# A nanobody against a DUF2188 protein

The starting design is a 123-residue nanobody that meets its target mainly through CDR3, with CDR2 holding one edge. The target is a DUF2188 domain-containing protein from Methylocystaceae. All structures and binding effects described here are predictions, and none has been measured.

Target sequence: MATETIHIFQAWSAGKGNRLRAEAPIRFKSAAEAKGRAERGAEKFAGVVAISQVVDVDTGEVDENATVLFRAGRTPAEFGE

Starting nanobody: QVQLQESGGGLVQAGGSLRVSCAASGRTSSIKTTAWFRQAPGKEREFLAAMNVRGNTKYGDSVRGRFTISRDYAKNSVDLQLDGLRPEDTAVYYCAALPLPLLYSFAESYAYWGQGTQVTVSS

A model of the two together, with the target as the first chain:
């Protein structure tokens, strides 16, 4: 079991109705880089988040209790709207 | 850049089996995880299974032991075998994908989606 903490920028665009459409996520080498990307992207998307997640790099299993580094706009409920 | 197309849905009697397939086209090398979800009328999308490029899998609790995800490399498809079908399995079945090899169970994590295929299970 080889767990690592990874840092991800995620964004959503408004879909039809109240739905959100996910953009392709972007991984960064550090929490600060992910946070900065989300801060700069906040005006371009319906919602953004930067998170740190513990993952098993061998299997791809994810601890879905992410640490939220930055959040703005409309984001999925699992990030504490 | 990536297009997903589901197929294999249809009408089946309770207790029966069905195989749904997710074919990918476009820049398919960018796909690192493929997942199946379903949505019944009036309900939220439900996670069924995911498989990443290393062959690791994750299953939703409600389908444990009945559904099996697998990959057909020749057809570049990710399939879900549906066994022991019940009327409550009636739904539109969707495939989804993302460009990271992470086995997410939340629909909002997936960037690419197909149009869905209807599965109807009669009593």
């Amino acid at each position: 079991m080889a767990t690592e903490t990874i840092h991800i920028f995620q964004a959503w665009s408004a879909g039809k109705g109240n739905r959100l459409r996910a953009e392709a996520p972007i991984r960064f080498k550090s929490a600060a880089e992910a946070k900065g990307r989300a801060e700069r992207g906040a005006e371009k998307f319906a919602g953004v988040v930067a998170i740190s997640q513990v993952v098993d790099v061998d299997t791809g299993e994810v601890d879905e209790n992410a640490t939220v580094l930055f959040r703005a706009g409309r984001t999925p409920a699992e990030f504490g709207e | 850049q990536v297009q997903l197309q589901e197929s294999g849905g249809g009408l089946v009697q309770a207790g029966g089996s069905l195989r749904v397939s997710c074919a990918a086209s476009g820049r398919t090398s960018s796909i690192k995880t493929t997942a199946w979800f379903r949505q019944a009328p009036g309900k939220e999308r439900e996670f069924l299974a995911a498989m990443n490029v290393r062959g690791n899998t994750k299953y939703g609790d409600s389908v444990r032991g009945r559904f099996t995800i697998s990959r057909d490399y020749a057809k570049n498809s990710v399939d879900l075998q549906l066994d022991g079908l019940r009327p409550e399995d009636t739904a539109v079945y969707y495939c989804a994908a993302l460009p990271l090899p992470l086995l997410y169970s939340f629909a909002e994590s997936y960037a690419y989606w197909g149009q869905g295929t209807q599965v109807t299970v009669s009593s």

Residues are numbered sequentially along each chain, without an antibody numbering scheme. In CDR2, N52, R54 and N56 gather around the target's V57–T59 loop, and K58 forms a salt bridge with the target's E64. CDR3 spreads from the target's A24 and P25, across the strand residues Q53 and V55, to the loop residues G60, V62 and E64, and on to W12, P76 and E78. Each new design is compared with the working design, meaning the best one so far.

## The CDR2 edge and the middle of CDR3

What does N56->R do in CDR2? The design ranks lower, so N56 stays. Asparagine and arginine both rest against the target's T59, and the added charge finds no salt bridge, although the target's D58 is next in the chain. The contacts do not explain the loss.

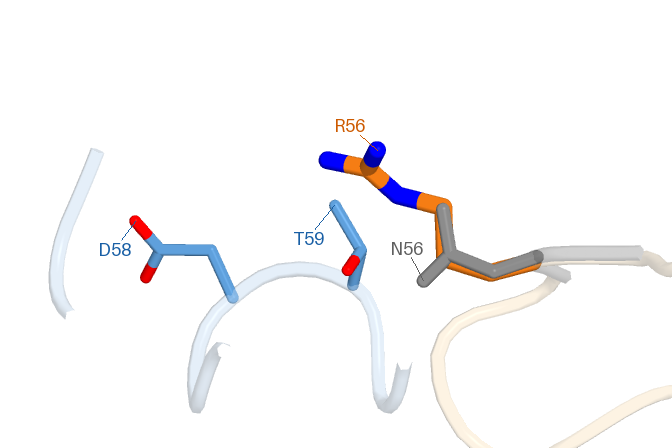
The N56->R site with the target's D58 and T59, showing the old side chain in gray, the new one in orange and target residues in blue. In every panel, a dashed line is a polar contact in that particular model; a bond that most other predictions lack is treated as absent in the text.

How does Y104->H fare in the middle of CDR3? It ranks far lower and is dropped. The binder's Y104 hydrogen-bonds to the target's Q53 and lies against both Q53 and V62. Histidine is also aromatic and able to hydrogen-bond, but it is shorter and may not reach as well. This design cannot be placed reliably on the target, so its own contacts are unknown.

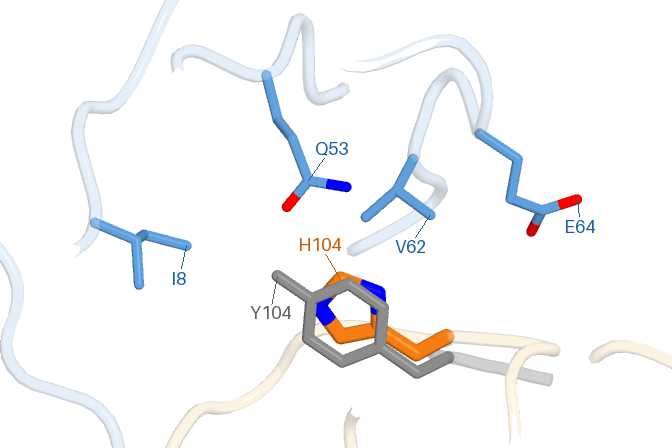
The Y104->H mutation with the target's I8, Q53, V62 and E64.

## The patch around W12

What happens with E108->L, further along CDR3? The modelled interaction gets stronger, and this becomes the working design. The binder's E108 touches the target's P76 but brings a negative charge close to the target's E78. Leucine removes that charge, keeps the backbone hydrogen bond to W12, and nestles against W12, L20 and P76. The binder's A111 also gains contact with the target's E23. Relief from repulsion and a better hydrophobic fit probably both contribute.

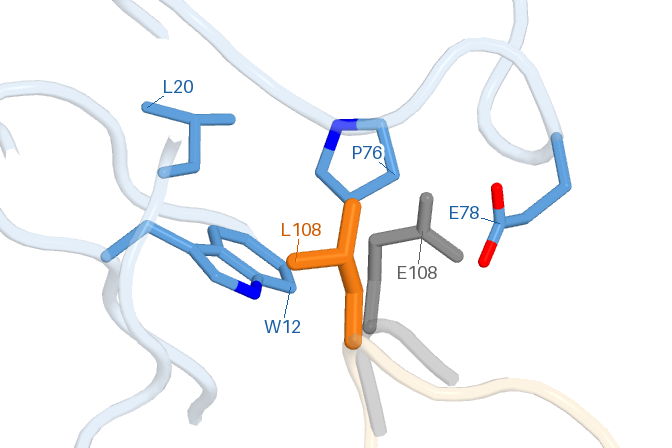
The E108->L mutation among the target's W12, L20, P76 and E78.

And L108->M at the same spot? The ranking is about the same, and leucine is kept. Methionine preserves the backbone hydrogen bond and the contacts with the target's L20 and P76, though it no longer leans on W12. The patch seems to accept an uncharged, hydrophobic side chain of this size, whether branched or straight.

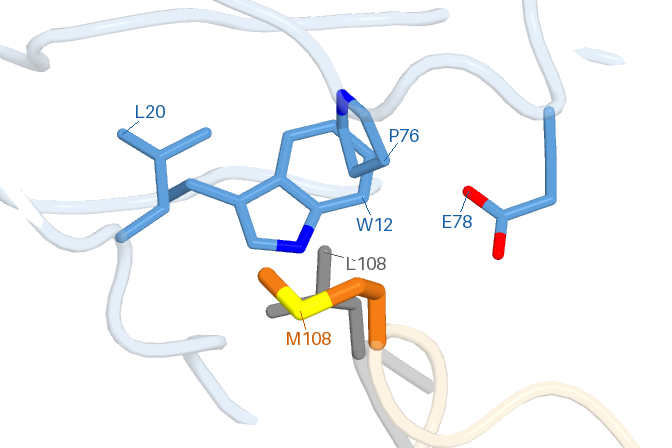
The L108->M mutation with the target's W12, L20, P76 and E78.

## The loops around G60 and P25

What follows from L103->Y in CDR3? The design underperforms in silico by a wide margin, and L103 remains. Both residues lie against the target's G60 and share a backbone-to-backbone hydrogen bond with it, and tyrosine also reaches E61. Elsewhere, the binder's L98 gains the target's P25, but P99 loses A24 and L102 loses I6. The larger ring may disturb how the rest of CDR3 sits, at a cost that its extra contact does not repay.

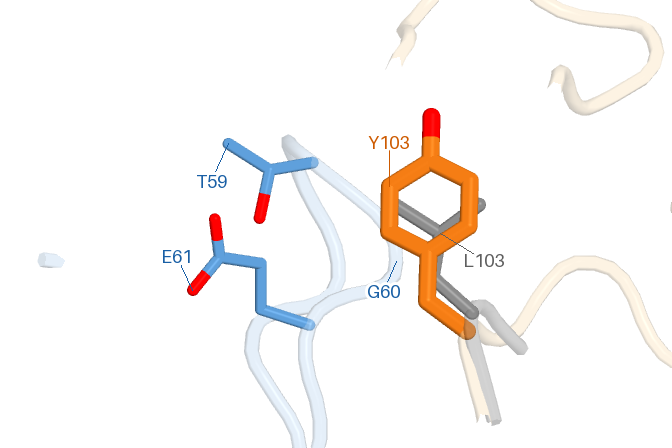
The L103->Y mutation beside the target's T59, G60 and E61.

How does P99->D compare, earlier in CDR3? It is computed to be unfavorable and is set aside. The binder's proline sits against the target's A24 and P25, whereas aspartate only grazes them. The binder's L98 picks up P25, while A111 lets go of E23. A plausible reading is that this small nonpolar surface has nothing to offer a charged group.

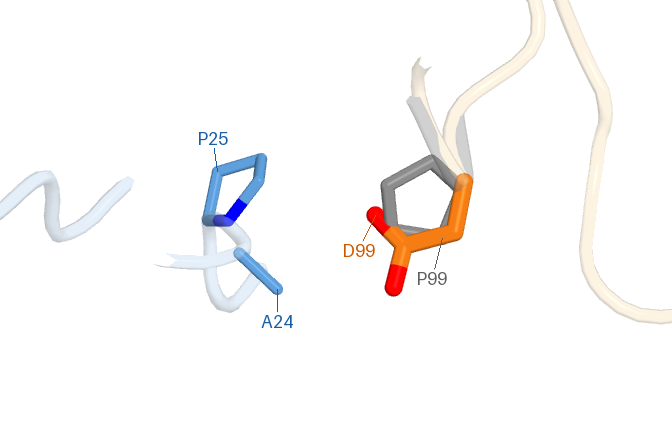
The P99->D mutation facing the target's A24 and P25.

What about N52->D, back in CDR2? The modelled interaction gets weaker, so N52 is retained. The binder's asparagine hydrogen-bonds to the backbone of the target's T59, and aspartate makes almost no contact there. Aspartate has nearly the same shape but lacks the amide group that donates hydrogen bonds, which may be the problem. The design loses ground even though the binder's R54 gains bonds to the backbone of the target's V57 and D58, and N56 gains one to that of D58.

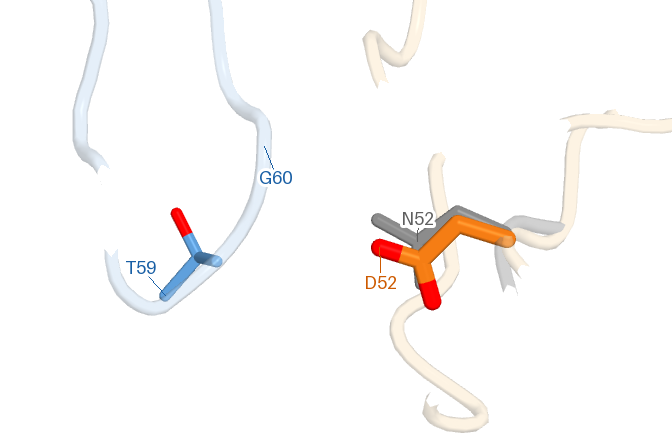
The N52->D mutation near the target's T59 and G60.

## The surface by E64 and E78

What is the effect of F106->L in CDR3? The ranking hardly moves, and the working design keeps F106. Phenylalanine at this stage rests on the target's E64, while leucine rests on E78 instead. Neither nonpolar side chain can pair with a carboxylate, so the swap appears to trade one modest contact for another.

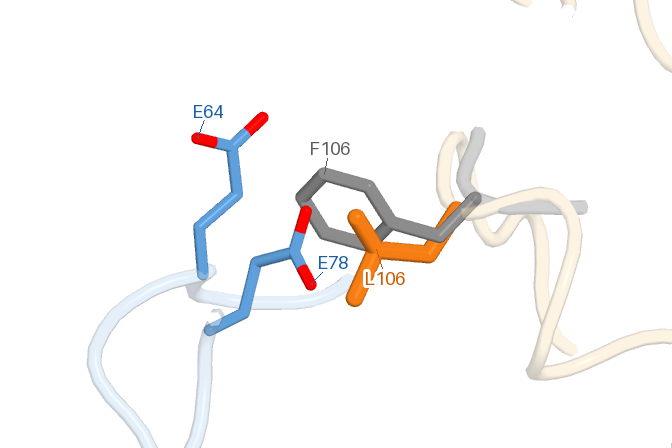
The F106->L mutation with the target's E64 and E78.

And F106->R? This design outperforms the working design in silico and takes its place. Where phenylalanine only touches the target's E64, arginine lies along both E64 and E78 and forms a salt bridge with each. A long, flexible side chain with a polar tip seems well suited to these glutamates, and here the tip also carries the opposite charge.

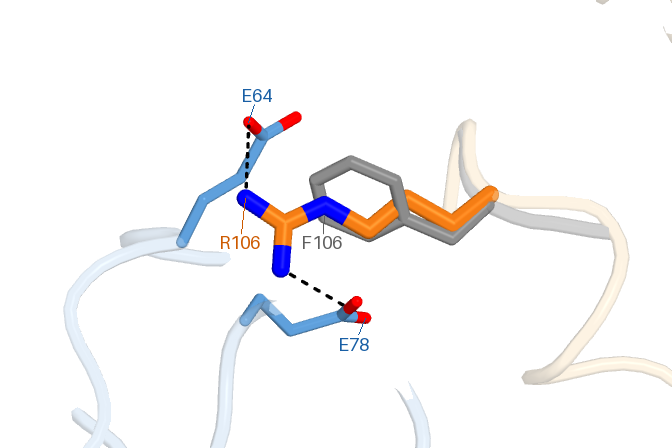
The F106->R mutation with the target's E64 and E78.

What comes of P99->S + S105->T, both in CDR3? The pair is computed to be roughly neutral and is not carried forward. Serine at 99 largely gives up proline's contact with the target's A24 and P25. Threonine at 105 keeps serine's hydrogen bond to the target's E64 and adds one through the backbone. The binder's K58 moves its salt bridge from E64 to E61, L98 gains P25, and L102 trades I6 for G60. Gains and losses may cancel, but the two mutations cannot be judged separately.

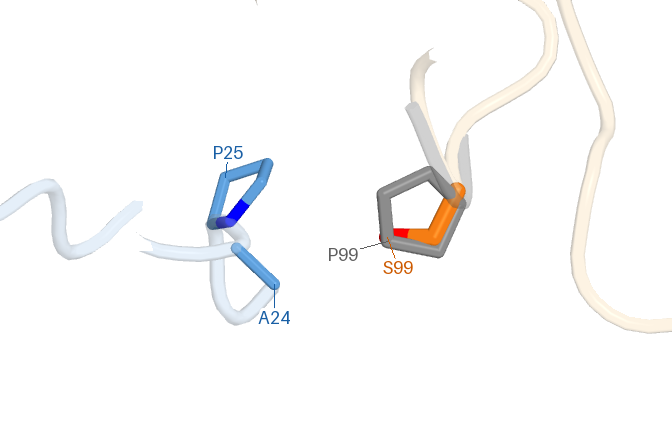
The P99->S mutation from this pair, with the target's A24 and P25.

## The face around Q53

How does the design respond to Y104->S? It ranks far lower, and tyrosine stays. Serine still hydrogen-bonds to the target's Q53 but loses the ring's close fit against Q53 and V62, and the nanobody shifts on the target. The binder's L100 moves from P25 to I8, L103 reaches E61, and S109 makes a backbone hydrogen bond to Q10. Meanwhile P99 loses A24, and R106 loses its salt bridge with E64. Serine may have to draw the loop inward to make its bond, which suggests that reach matters here.

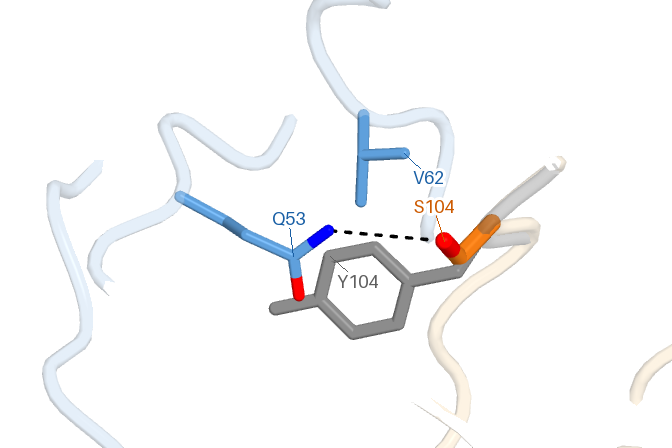
The Y104->S mutation with the target's Q53 and V62, with the old binder laid onto the new pose.

Where does Y104->R + S109->M land? It is computed to be favorable and becomes the working design. Arginine at 104 keeps the hydrogen bond to the target's Q53, without tyrosine's broader contact with Q53 and V62. The binder's S109 only brushes Q10 and P25, while methionine settles against the target's F79, a natural partner for a hydrophobic chain.

The binder's L103 also gains E61, although P99 loses A24, A111 loses E23, and R106 no longer bridges to E64. Because the two mutations arrive together, neither can be given the credit alone.

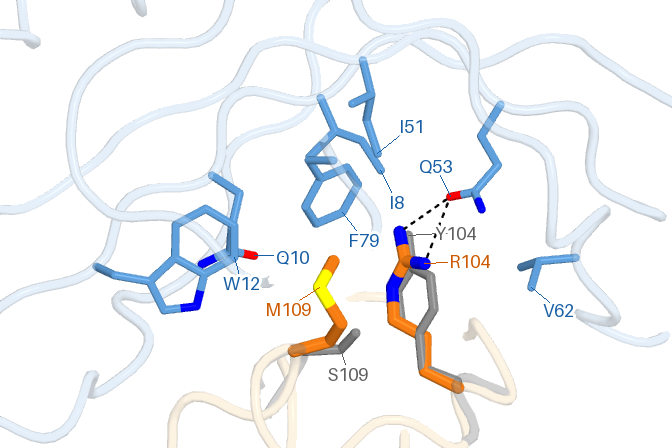
The Y104->R + S109->M mutations with the target's I8, Q10, W12, I51, Q53, V62 and F79.

What does R104->W then do? The modelled interaction gets much weaker, so arginine is kept. Tryptophan also hydrogen-bonds to the target's Q53 and adds contacts with I8, V62 and E64. The binder's R106 even regains its salt bridge with E64, while L103 loses E61. These contacts do not account for so large a drop. One possibility is that the broad double ring fits awkwardly where tyrosine and arginine can be accommodated.

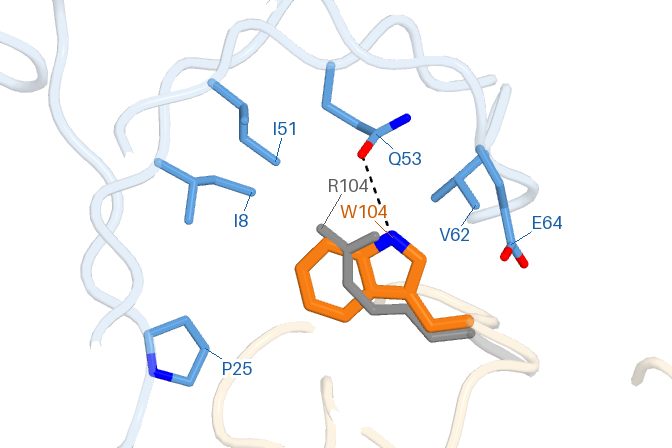
The R104->W mutation with the target's I8, P25, I51, Q53, V62 and E64.

How does L103->K + Y112->M turn out? This CDR3 pair underperforms badly in silico and is discarded. In the working design, L103 holds the backbone of the target's G60 and lies against G60 and E61, while Y112 scarcely reaches A24. The mutated nanobody has no dependable placement, so its contacts cannot be read. Position 103 is a suspect, given the result with tyrosine, but the mutation at 112 could also be responsible.

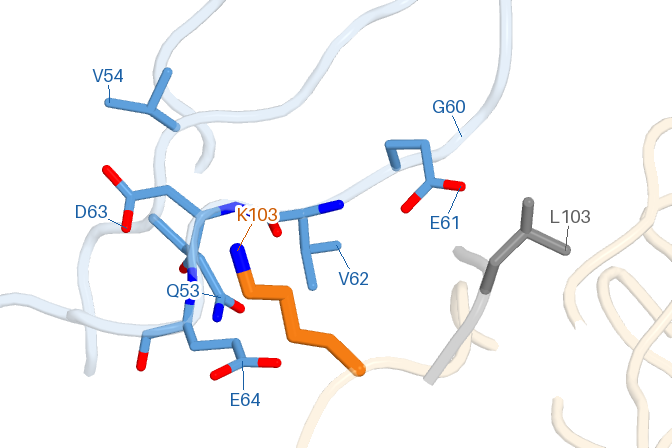
The L103->K mutation with the target's Q53, V54, G60, E61, V62, D63 and E64, with the variant laid onto the earlier design's pose.

## The contact with E78

What does R106->Q change? The design ranks about level, and R106 stays. Arginine now lies against the target's E78 and forms a salt bridge with it. Glutamine makes a hydrogen bond to E78 instead and touches E64, and the binder's S105 gains a backbone hydrogen bond to E64. In this setting, a flexible hydrogen-bond donor seems to serve as well as a full positive charge.

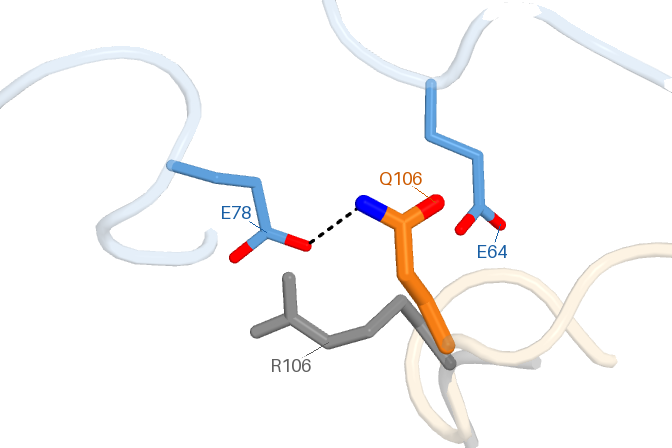
The R106->Q mutation with the target's E64 and E78.

And R106->Y? It ranks lower and is not adopted. Tyrosine lies against the target's E64 and E78, but it loses arginine's salt bridge and makes no hydrogen bond in its place. Together with phenylalanine, leucine and glutamine, this suggests that the glutamates reward a polar bond more than simple contact.

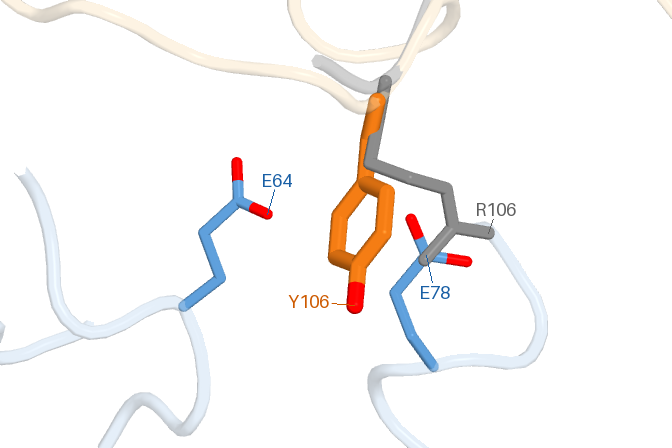
The R106->Y mutation with the target's E64 and E78.

## The whole interface

The best design overall carries Y104->R + F106->R + E108->L + S109->M, all in CDR3. It ranks far higher than the starting design, and its interface is predicted with confidence.

Final nanobody: QVQLQESGGGLVQAGGSLRVSCAASGRTSSIKTTAWFRQAPGKEREFLAAMNVRGNTKYGDSVRGRFTISRDYAKNSVDLQLDGLRPEDTAVYYCAALPLPLLRSRALMYAYWGQGTQVTVSS

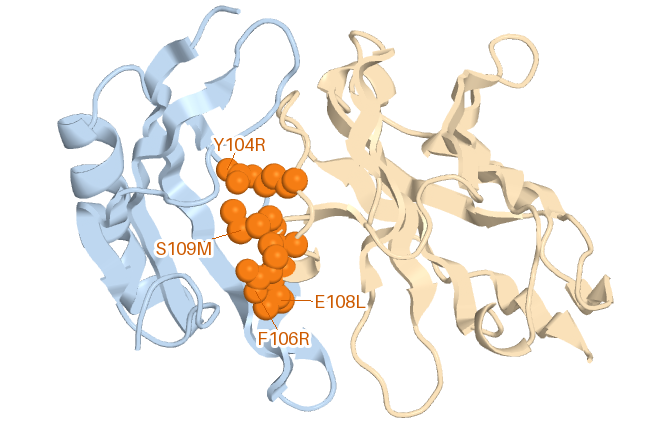
The whole final complex, with the target in pale blue, the binder in pale orange and the side chains that differ from the start as orange spheres.

What does this target want from a binder? The predictions favor a CDR3 with hydrophobic side chains on either side of a few polar bonds. The binder's P99 and L100 cover the target's P25, L102 meets I6, V55 and V62, and L103 holds G60 through its backbone. Position 108 does well with leucine or methionine against the target's L20 and P76, with its backbone bonded to W12.

Position 106 favors a flexible donor for the target's E78, either arginine or glutamine. Arginine at 104, bonded to Q53, and methionine at 109, against F79, are supported as a pair. In CDR2, the predictions favor keeping asparagine at 52 and 56, beside the target's T59.

They disfavor acidic side chains at binder positions 52, 99 and 108, arginine at 56, tyrosine at 103 or 106, and the pairing of lysine at 103 with methionine at 112. Position 104 needs particular care, since histidine, serine and tryptophan all bring large predicted losses, even where the bond to Q53 survives.